Side-chain variants of a minibinder against a HEAT repeat domain-containing protein

The target is a HEAT repeat domain-containing protein, or possibly one domain of it.

Target sequence: MRLSEILNKDDKALFSVCLKVLGESEFNKVKAKAIEAALYCAKDSPELKKVNIARRAINSVMVIKLKRKGITNWRQLLDK

Starting binder sequence: SEVEEFVRKLKSFGPAGRLFLFLLKQGEGEEVPEEDSDHKELWKILYNIFKNFSEDKKKEAIELADN

Here is the predicted structure of the unmutated complex.
């Protein structure tokens, strides 16, 4: 399952903020973990639900990583 | 076993339970995703249960979660 096929505009905005905050090296590590989470959460799920399950898992991993960096309101960073 | 019941119960919650198991494996789980805020207290209780497992039980839980 390819990220470009399942991410919407808000997901891409979140990824942009994560890249800016974490830097490319750390961002790539977190992205790999997010993909792993998506695959694990969507495993055994109906095909029609897999995309939404994957998106929710990816977003959760990214948001949690930002929270550990002290960022709880990531949308406020979009205007910078 | 106590550990098997813990993991089975989490998996019974579906994708949300699997996400929580994944987060525990990563050394996380204390912070609840915003989408699950309605179950915040449940996830906090489950995190405390896992945190209080011995190291051997934590290892067993992670191994069971991978299966």
């Amino acid at each position: 399952m390819r990220l470009s096929e399942i991410l919407n505009k808000d997901d891409k905005a979140l990824f942009s903020v994560c890249l800016k905050v974490l830097g490319e090296s750390e961002f790539n590590k977190v992205k790999a973990k997010a993909i792993e989470a998506a695959l694990y959460c969507a495993k055994d799920s109906p095909e029609l639900k897999k995309v939404n399950i994957a998106r929710r898992a990816i977003n959760s991993v990214m948001v949690i990583k930002l929270k550990r960096k002290g960022i709880t309101n990531w949308r406020q960073l979009l205007d910078k | 076993s106590e550990v098997e019941e813990f993991v089975r119960k989490l998996k019974s919650f579906g994708p949300a339970g699997r996400l929580f198991l994944f987060l525990l494996k990563q050394g996380e789980g204390e912070e609840v995703p915003e989408e699950d805020s309605d179950h915040k207290e449940l996830w906090k209780i489950l995190y405390n249960i896992f945190k209080n497992f011995s190291e051997d039980k934590k290892k067993e839980a992670i191994e069971l979660a991978d299966n």

All structures and binding outcomes here are predictions, with no measured affinities behind them.

The first variant changes Arg18 to Lys and Leu19 to Ser in the binder's second helix. Arg18 lies against target Tyr40 and Cys41 and forms a salt bridge with Asp44, while Leu19 touches target Cys41 and Ala57. The calculation strongly disfavors the pair, and the starting design remains the baseline. No reliable binding arrangement emerges. Less nonpolar cover over target Cys41 is a plausible cause, though either mutation could be responsible.

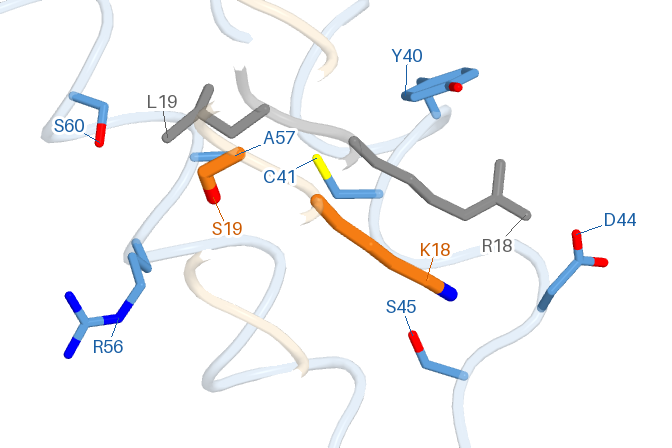
Arg18 to Lys and Leu19 to Ser, with old side chains in gray, new ones in orange, and target residues including Tyr40, Cys41 and Asp44 in blue. Dashes in these pictures mark polar contacts in a single prediction; some don't hold up in repeat predictions, and the text doesn't count them.

In the same helix, Pro15 to Phe is combined with Phe22 to Asp. The proline rests on target Ile53, and the phenylalanine spans target Glu36, Ala37 and Tyr40. This variant is predicted to destabilize the complex greatly. The binder cannot be placed with confidence. Asp22 would bring negative charge toward target Glu36 and Phe15 may be too bulky, but their effects cannot be separated.

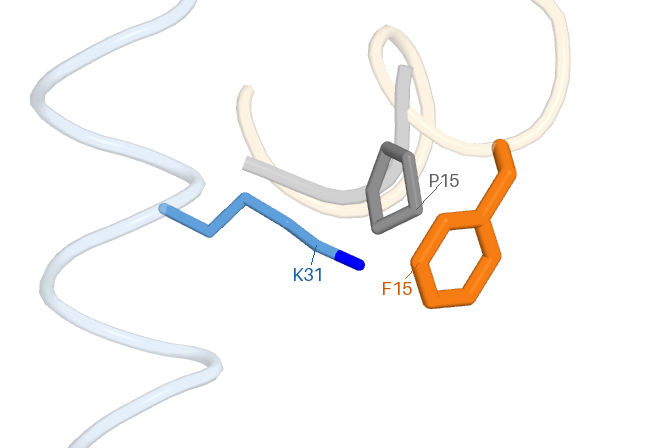
Pro15 to Phe near target Lys31, with the previous binder superimposed on the new pose.

Two mutations in the binder's loop follow, Glu31 to Ile and Asp36 to Tyr. Glu31 only grazes target Ile64 and Lys67, as Asp36 does target Arg56. Strongly favored by the calculation, this variant becomes the baseline. Ile31 settles against target Ile64, Lys67 and Arg68, and Tyr36 against Arg56. Lysine and arginine have long hydrocarbon stems, so the gain may come from packing against them. Elsewhere, binder Arg18 trades its salt bridge for a hydrogen bond to the backbone of target Tyr40, and binder Leu21 reaches that same tyrosine.

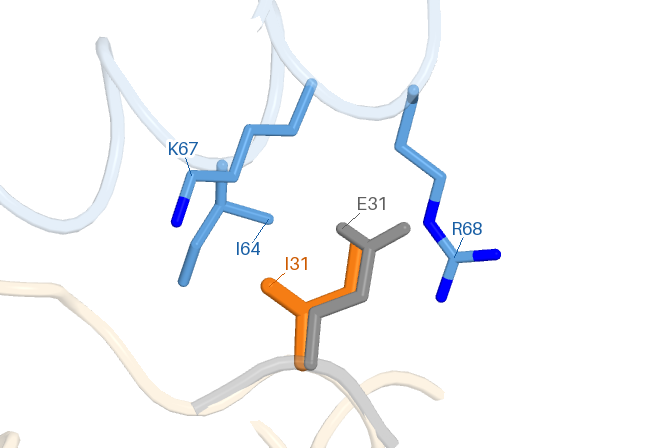
Glu31 to Ile beside target Ile64, Lys67 and Arg68.

Binder Arg18, which also still lies against target Tyr40 and Cys41, is next changed to Trp. The mutation is predicted to destabilize the complex and is not kept. The indole touches both target residues, but the backbone hydrogen bond disappears, as does the contact made by binder Leu21. A rigid ring seems a poor substitute for a flexible hydrogen-bond donor here.

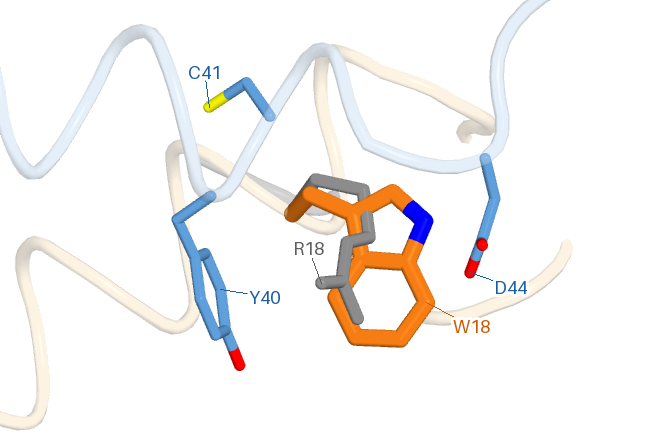
Arg18 to Trp with target Tyr40, Cys41 and Asp44.

Gln26 to Lys alters a residue of the binder's second helix that leans on target Lys33. The calculation favors it, and Lys26 joins the baseline. The lysine forms a salt bridge with target Glu36, while binder Glu28 pairs with target Lys33 and touches Arg68. These complementary charges probably outweigh the lost contact between binder Leu19 and target Ala57.

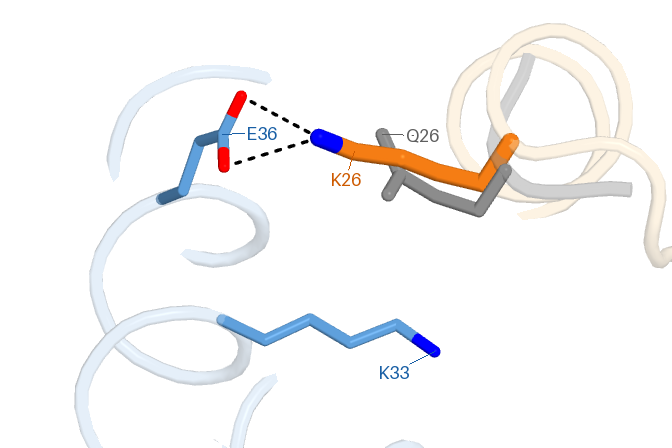
Gln26 to Lys beside target Lys33 and Glu36.

In the loop, binder Glu35 holds target Arg56 through a salt bridge and a backbone hydrogen bond, and also touches Asn59. Changing Glu35 to Asn leaves predicted stability about the same, so the baseline keeps Glu35. The amide forms hydrogen bonds with target Arg56, Asn59 and Ser60, which may compensate for the missing charge pair.

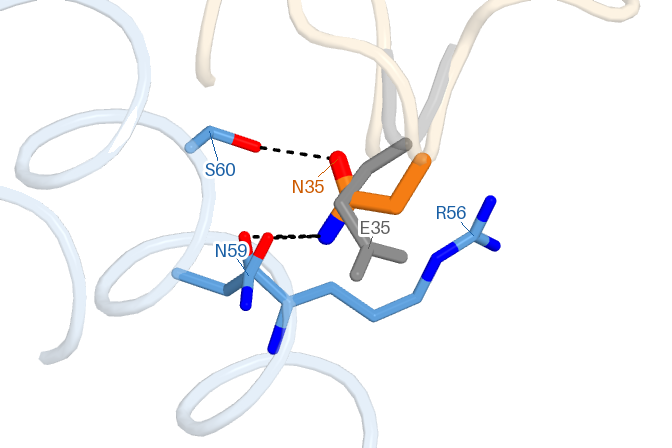
Glu35 to Asn with target Arg56, Asn59 and Ser60.

The next variant carries Lys26 to Glu and Ile31 to Glu, replacing the partner of target Glu36 and the side chain that covers target Ile64, Lys67 and Arg68. It is disfavored by the calculation. Both glutamates find salt bridges, Glu26 with target Lys33 and Glu31 with target Lys67. However, binder Glu28 loses its own bridge to Lys33, and binder Pro33 leaves target Ile64. The new pairs apparently do not repay what they displace.

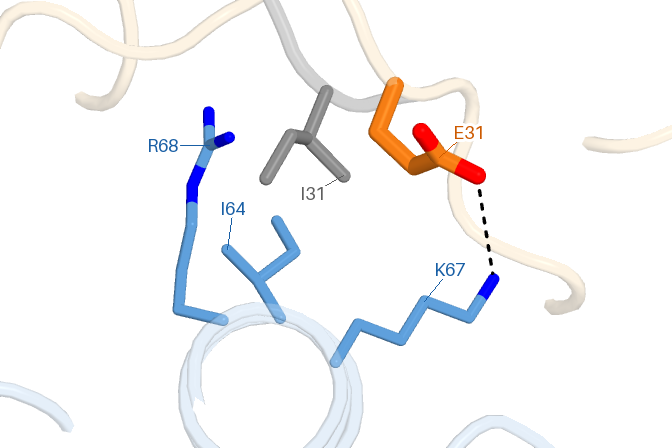
Ile31 to Glu near target Ile64, Lys67 and Arg68.

Glu35 to Asn returns, now with Tyr36 to Thr, altering two binder residues that contact target Arg56. The calculation registers little difference, and the baseline stands. Neither new residue keeps a stable contact with the target. The contacts do not explain this tolerance, which suggests that the hold on Arg56 is not always needed.

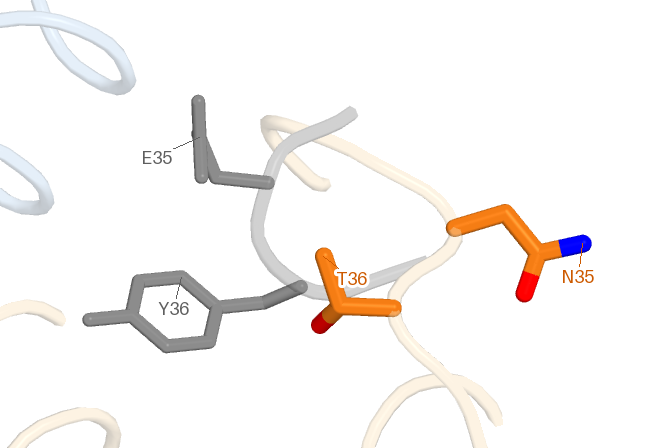
Glu35 to Asn and Tyr36 to Thr, with the previous binder overlaid on the new pose and no target residue near enough to draw.

Another variant pairs Glu35 to Asp, shortening the partner of target Arg56, with Asp56 to Ser, at a position in the binder's fourth helix that has no lasting target contact. Predicted stability is essentially unchanged, and neither mutation is retained. Asp35 preserves the salt bridge and backbone hydrogen bond to Arg56, so the shorter acid appears to reach far enough.

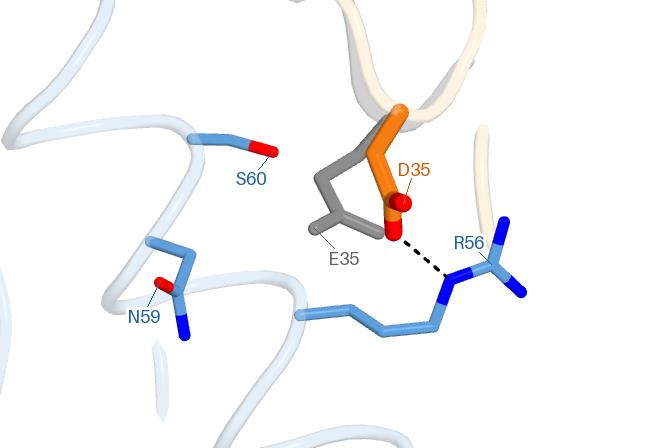
Glu35 to Asp beside target Arg56, Asn59 and Ser60.

Arg18 to Met comes together with Val32 to Asp. Binder Arg18 bonds to the backbone of target Tyr40, whereas Val32, in the loop, merely brushes target Lys67. A large destabilization is predicted. Met18 still touches target Tyr40 and Cys41, but without the hydrogen bond. The binder also shifts, bringing its Glu35 to target Lys67 and Arg68 and taking its Leu23 off Ile64. The missing bond, the added loop charge or both may drive this movement.

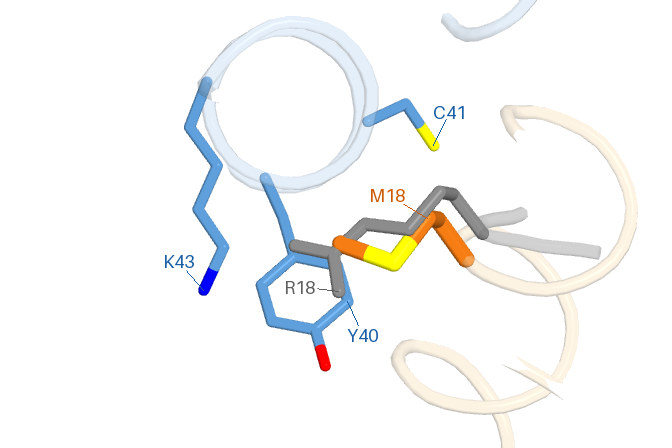
Arg18 to Met with target Tyr40, Cys41 and Lys43.

Ile31 to Glu is then made alone, at the binder position facing target Ile64, Lys67 and Arg68. The calculation disfavors it. Glutamate retains only the contact with Ile64. Although the two basic neighbors might seem to invite an acid, this comparison suggests that the patch is better served by nonpolar packing, which also avoids the cost of stripping water from a carboxylate.

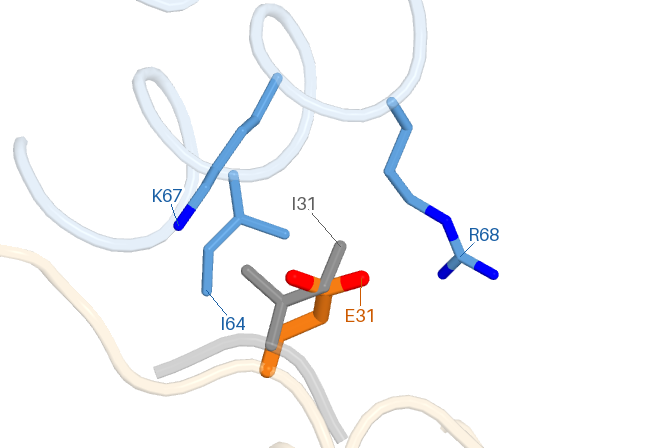
The single mutation Ile31 to Glu beside target Ile64, Lys67 and Arg68.

Glu35 to Gly and Tyr36 to Glu again replace the binder's two partners of target Arg56. Together they are predicted to destabilize the complex severely. Both new residues make only glancing contact with the arginine. Since the Asn35 and Thr36 pair gives up these contacts without penalty, the cause may instead be a loop loosened by glycine or an ill-placed charge at position 36.

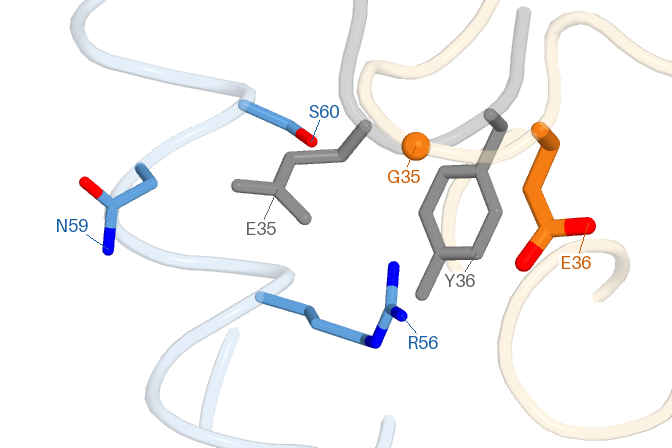
Glu35 to Gly and Tyr36 to Glu with target Arg56, Asn59 and Ser60.

Ile31 to Asp and Tyr36 to Phe change the loop residues lying on the target's Ile64 patch and on its Arg56, respectively. This combination is heavily disfavored by the calculation. Asp31 forms a salt bridge with target Arg68 in place of the isoleucine's packing, Phe36 finds no lasting partner, and binder Glu35 loses its salt bridge. The result fits the poor showing of glutamate at position 31, although removing the tyrosine hydroxyl may contribute.

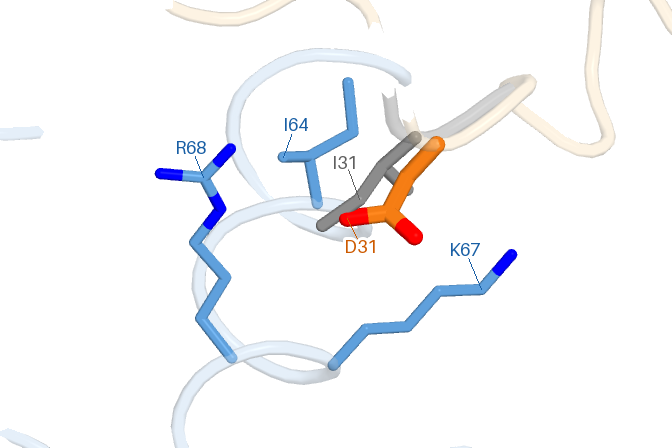
Ile31 to Asp near target Ile64, Lys67 and Arg68.

Arg18 to Tyr and Tyr36 to Ser affect the binder's contacts with target Tyr40 and Cys41 on one side and Arg56 on the other. The predicted complex is much less stable. Tyr18 touches target Tyr40, Cys41 and Lys43 and forms a hydrogen bond with Asp44, while Ser36 makes no persistent contact. As with Trp18 and Met18, the bond to the Tyr40 backbone is absent, which may account for part of the loss.

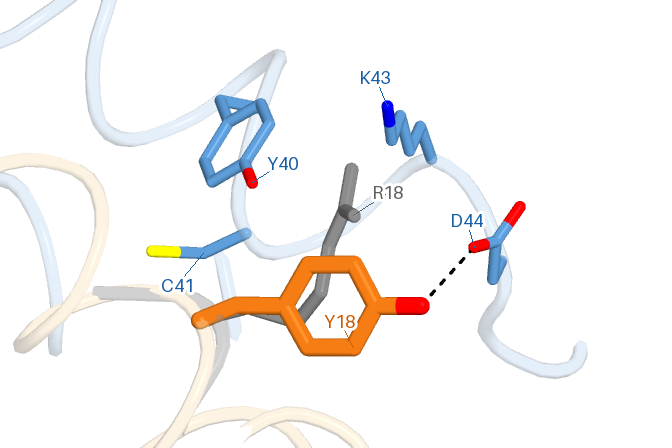
Arg18 to Tyr with target Tyr40, Cys41, Lys43 and Asp44.

In the binder's fourth helix, Asp66 to Glu lengthens a residue that forms a hydrogen bond with target Tyr40. The calculation is indifferent, and Asp66 stays. Glutamate makes the same bond, suggesting room for either acid.

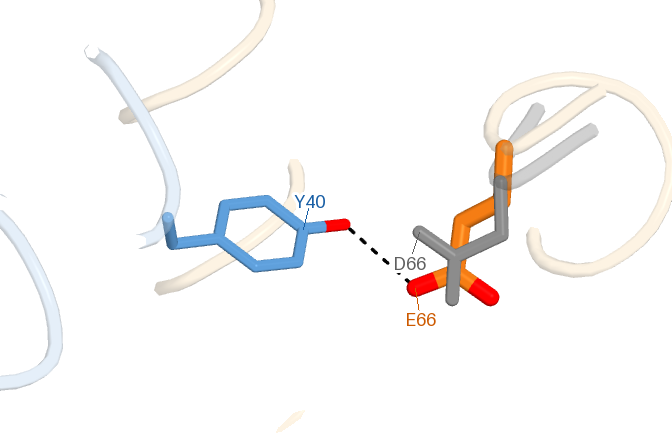
Asp66 to Glu beside target Tyr40.

Phe22 to Ala removes the binder ring that lies across target Lys33, Glu36, Ala37 and Tyr40. This single mutation is predicted to destabilize the complex greatly. No dependable bound pose remains. A methyl group presumably cannot fill the space along this target helix, in keeping with the earlier variant containing Asp22.

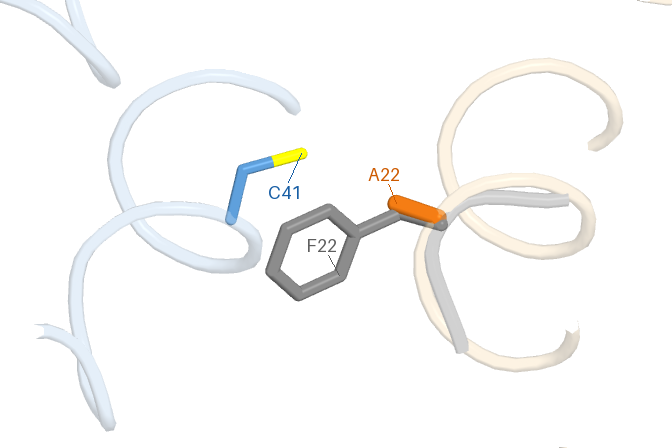
Phe22 to Ala near target Cys41, with the previous binder superimposed on the new pose.

Phe13 to Met and Ile45 to Glu fall in the binder's first and third helices, where neither original residue has a sustained target contact. The pair is predicted to stabilize the complex and enters the baseline. The new residues do not engage the target either, so contacts offer no explanation. An effect on the binder's own fold or charge is possible, and neither mutation can be credited alone.

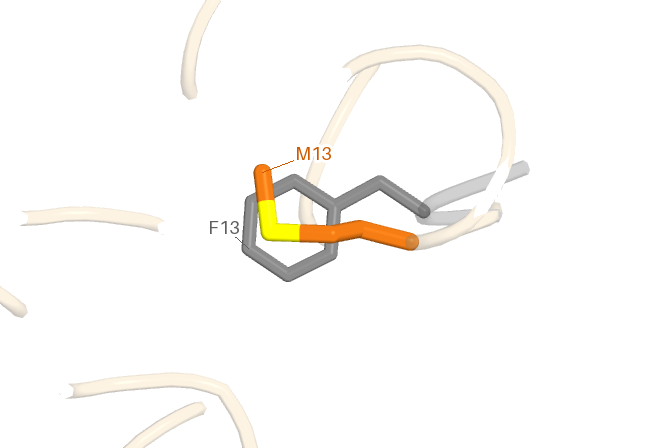
Phe13 to Met, with no target residue near enough to draw.

Leu23 to Pro, in the binder's second helix, is combined with Glu35 to Lys in the loop. Leu23 lightly touches target Ile64, and Glu35 pairs with target Arg56. The calculation disfavors this variant by a wide margin. It yields no trustworthy placement of the binder. Proline may distort the helix next to Phe22, and lysine may be repelled by Arg56.

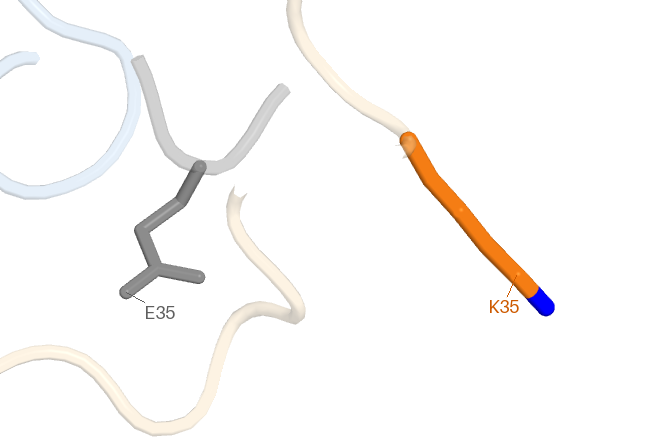
Glu35 to Lys, with the previous binder overlaid on the new pose and no target residue within drawing range.

The best design overall carries Phe13 to Met, Gln26 to Lys, Glu31 to Ile, Asp36 to Tyr and Ile45 to Glu. The calculation strongly favors it over the start, and its interface is predicted with confidence.

Final binder sequence: SEVEEFVRKLKSMGPAGRLFLFLLKKGEGEIVPEEYSDHKELWKELYNIFKNFSEDKKKEAIELADN

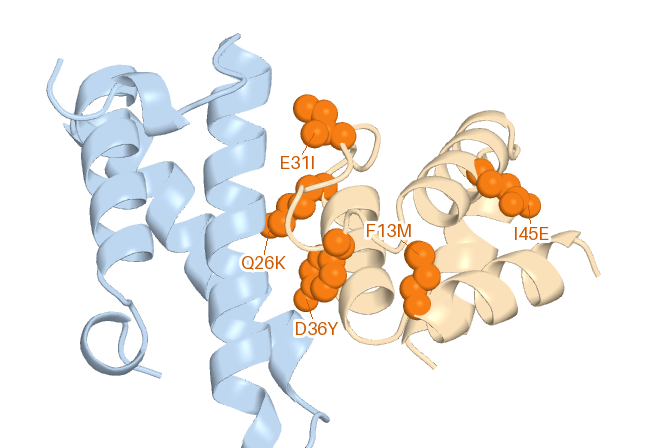
The whole final complex, with the target in pale blue, the binder in pale orange and side chains that differ from the start as orange spheres.

For this target, the predictions favor a binder whose second helix and following loop carry the interface. On the helix, they favor a large nonpolar side chain such as phenylalanine at position 22, against target Ala37 and Tyr40, and arginine at 18, able to pack while bonding to the Tyr40 backbone. Lysine at 26 and glutamate at 28 complement target Glu36 and Lys33. In the loop, a hydrophobic residue such as isoleucine at 31 suits target Ile64 and the stem of Lys67.

There is more latitude at binder position 35, which accepts Glu, Asp or Asn, and at 66, which takes either acid. Tyrosine at 36 lies on target Arg56, though threonine is tolerated alongside Asn35. The predictions argue against shrinking Phe22, replacing Arg18 or placing an acid at 31, even where it gains a salt bridge. On the weaker evidence of paired mutations, they also discourage serine at 19, proline at 23, and glycine or lysine at 35.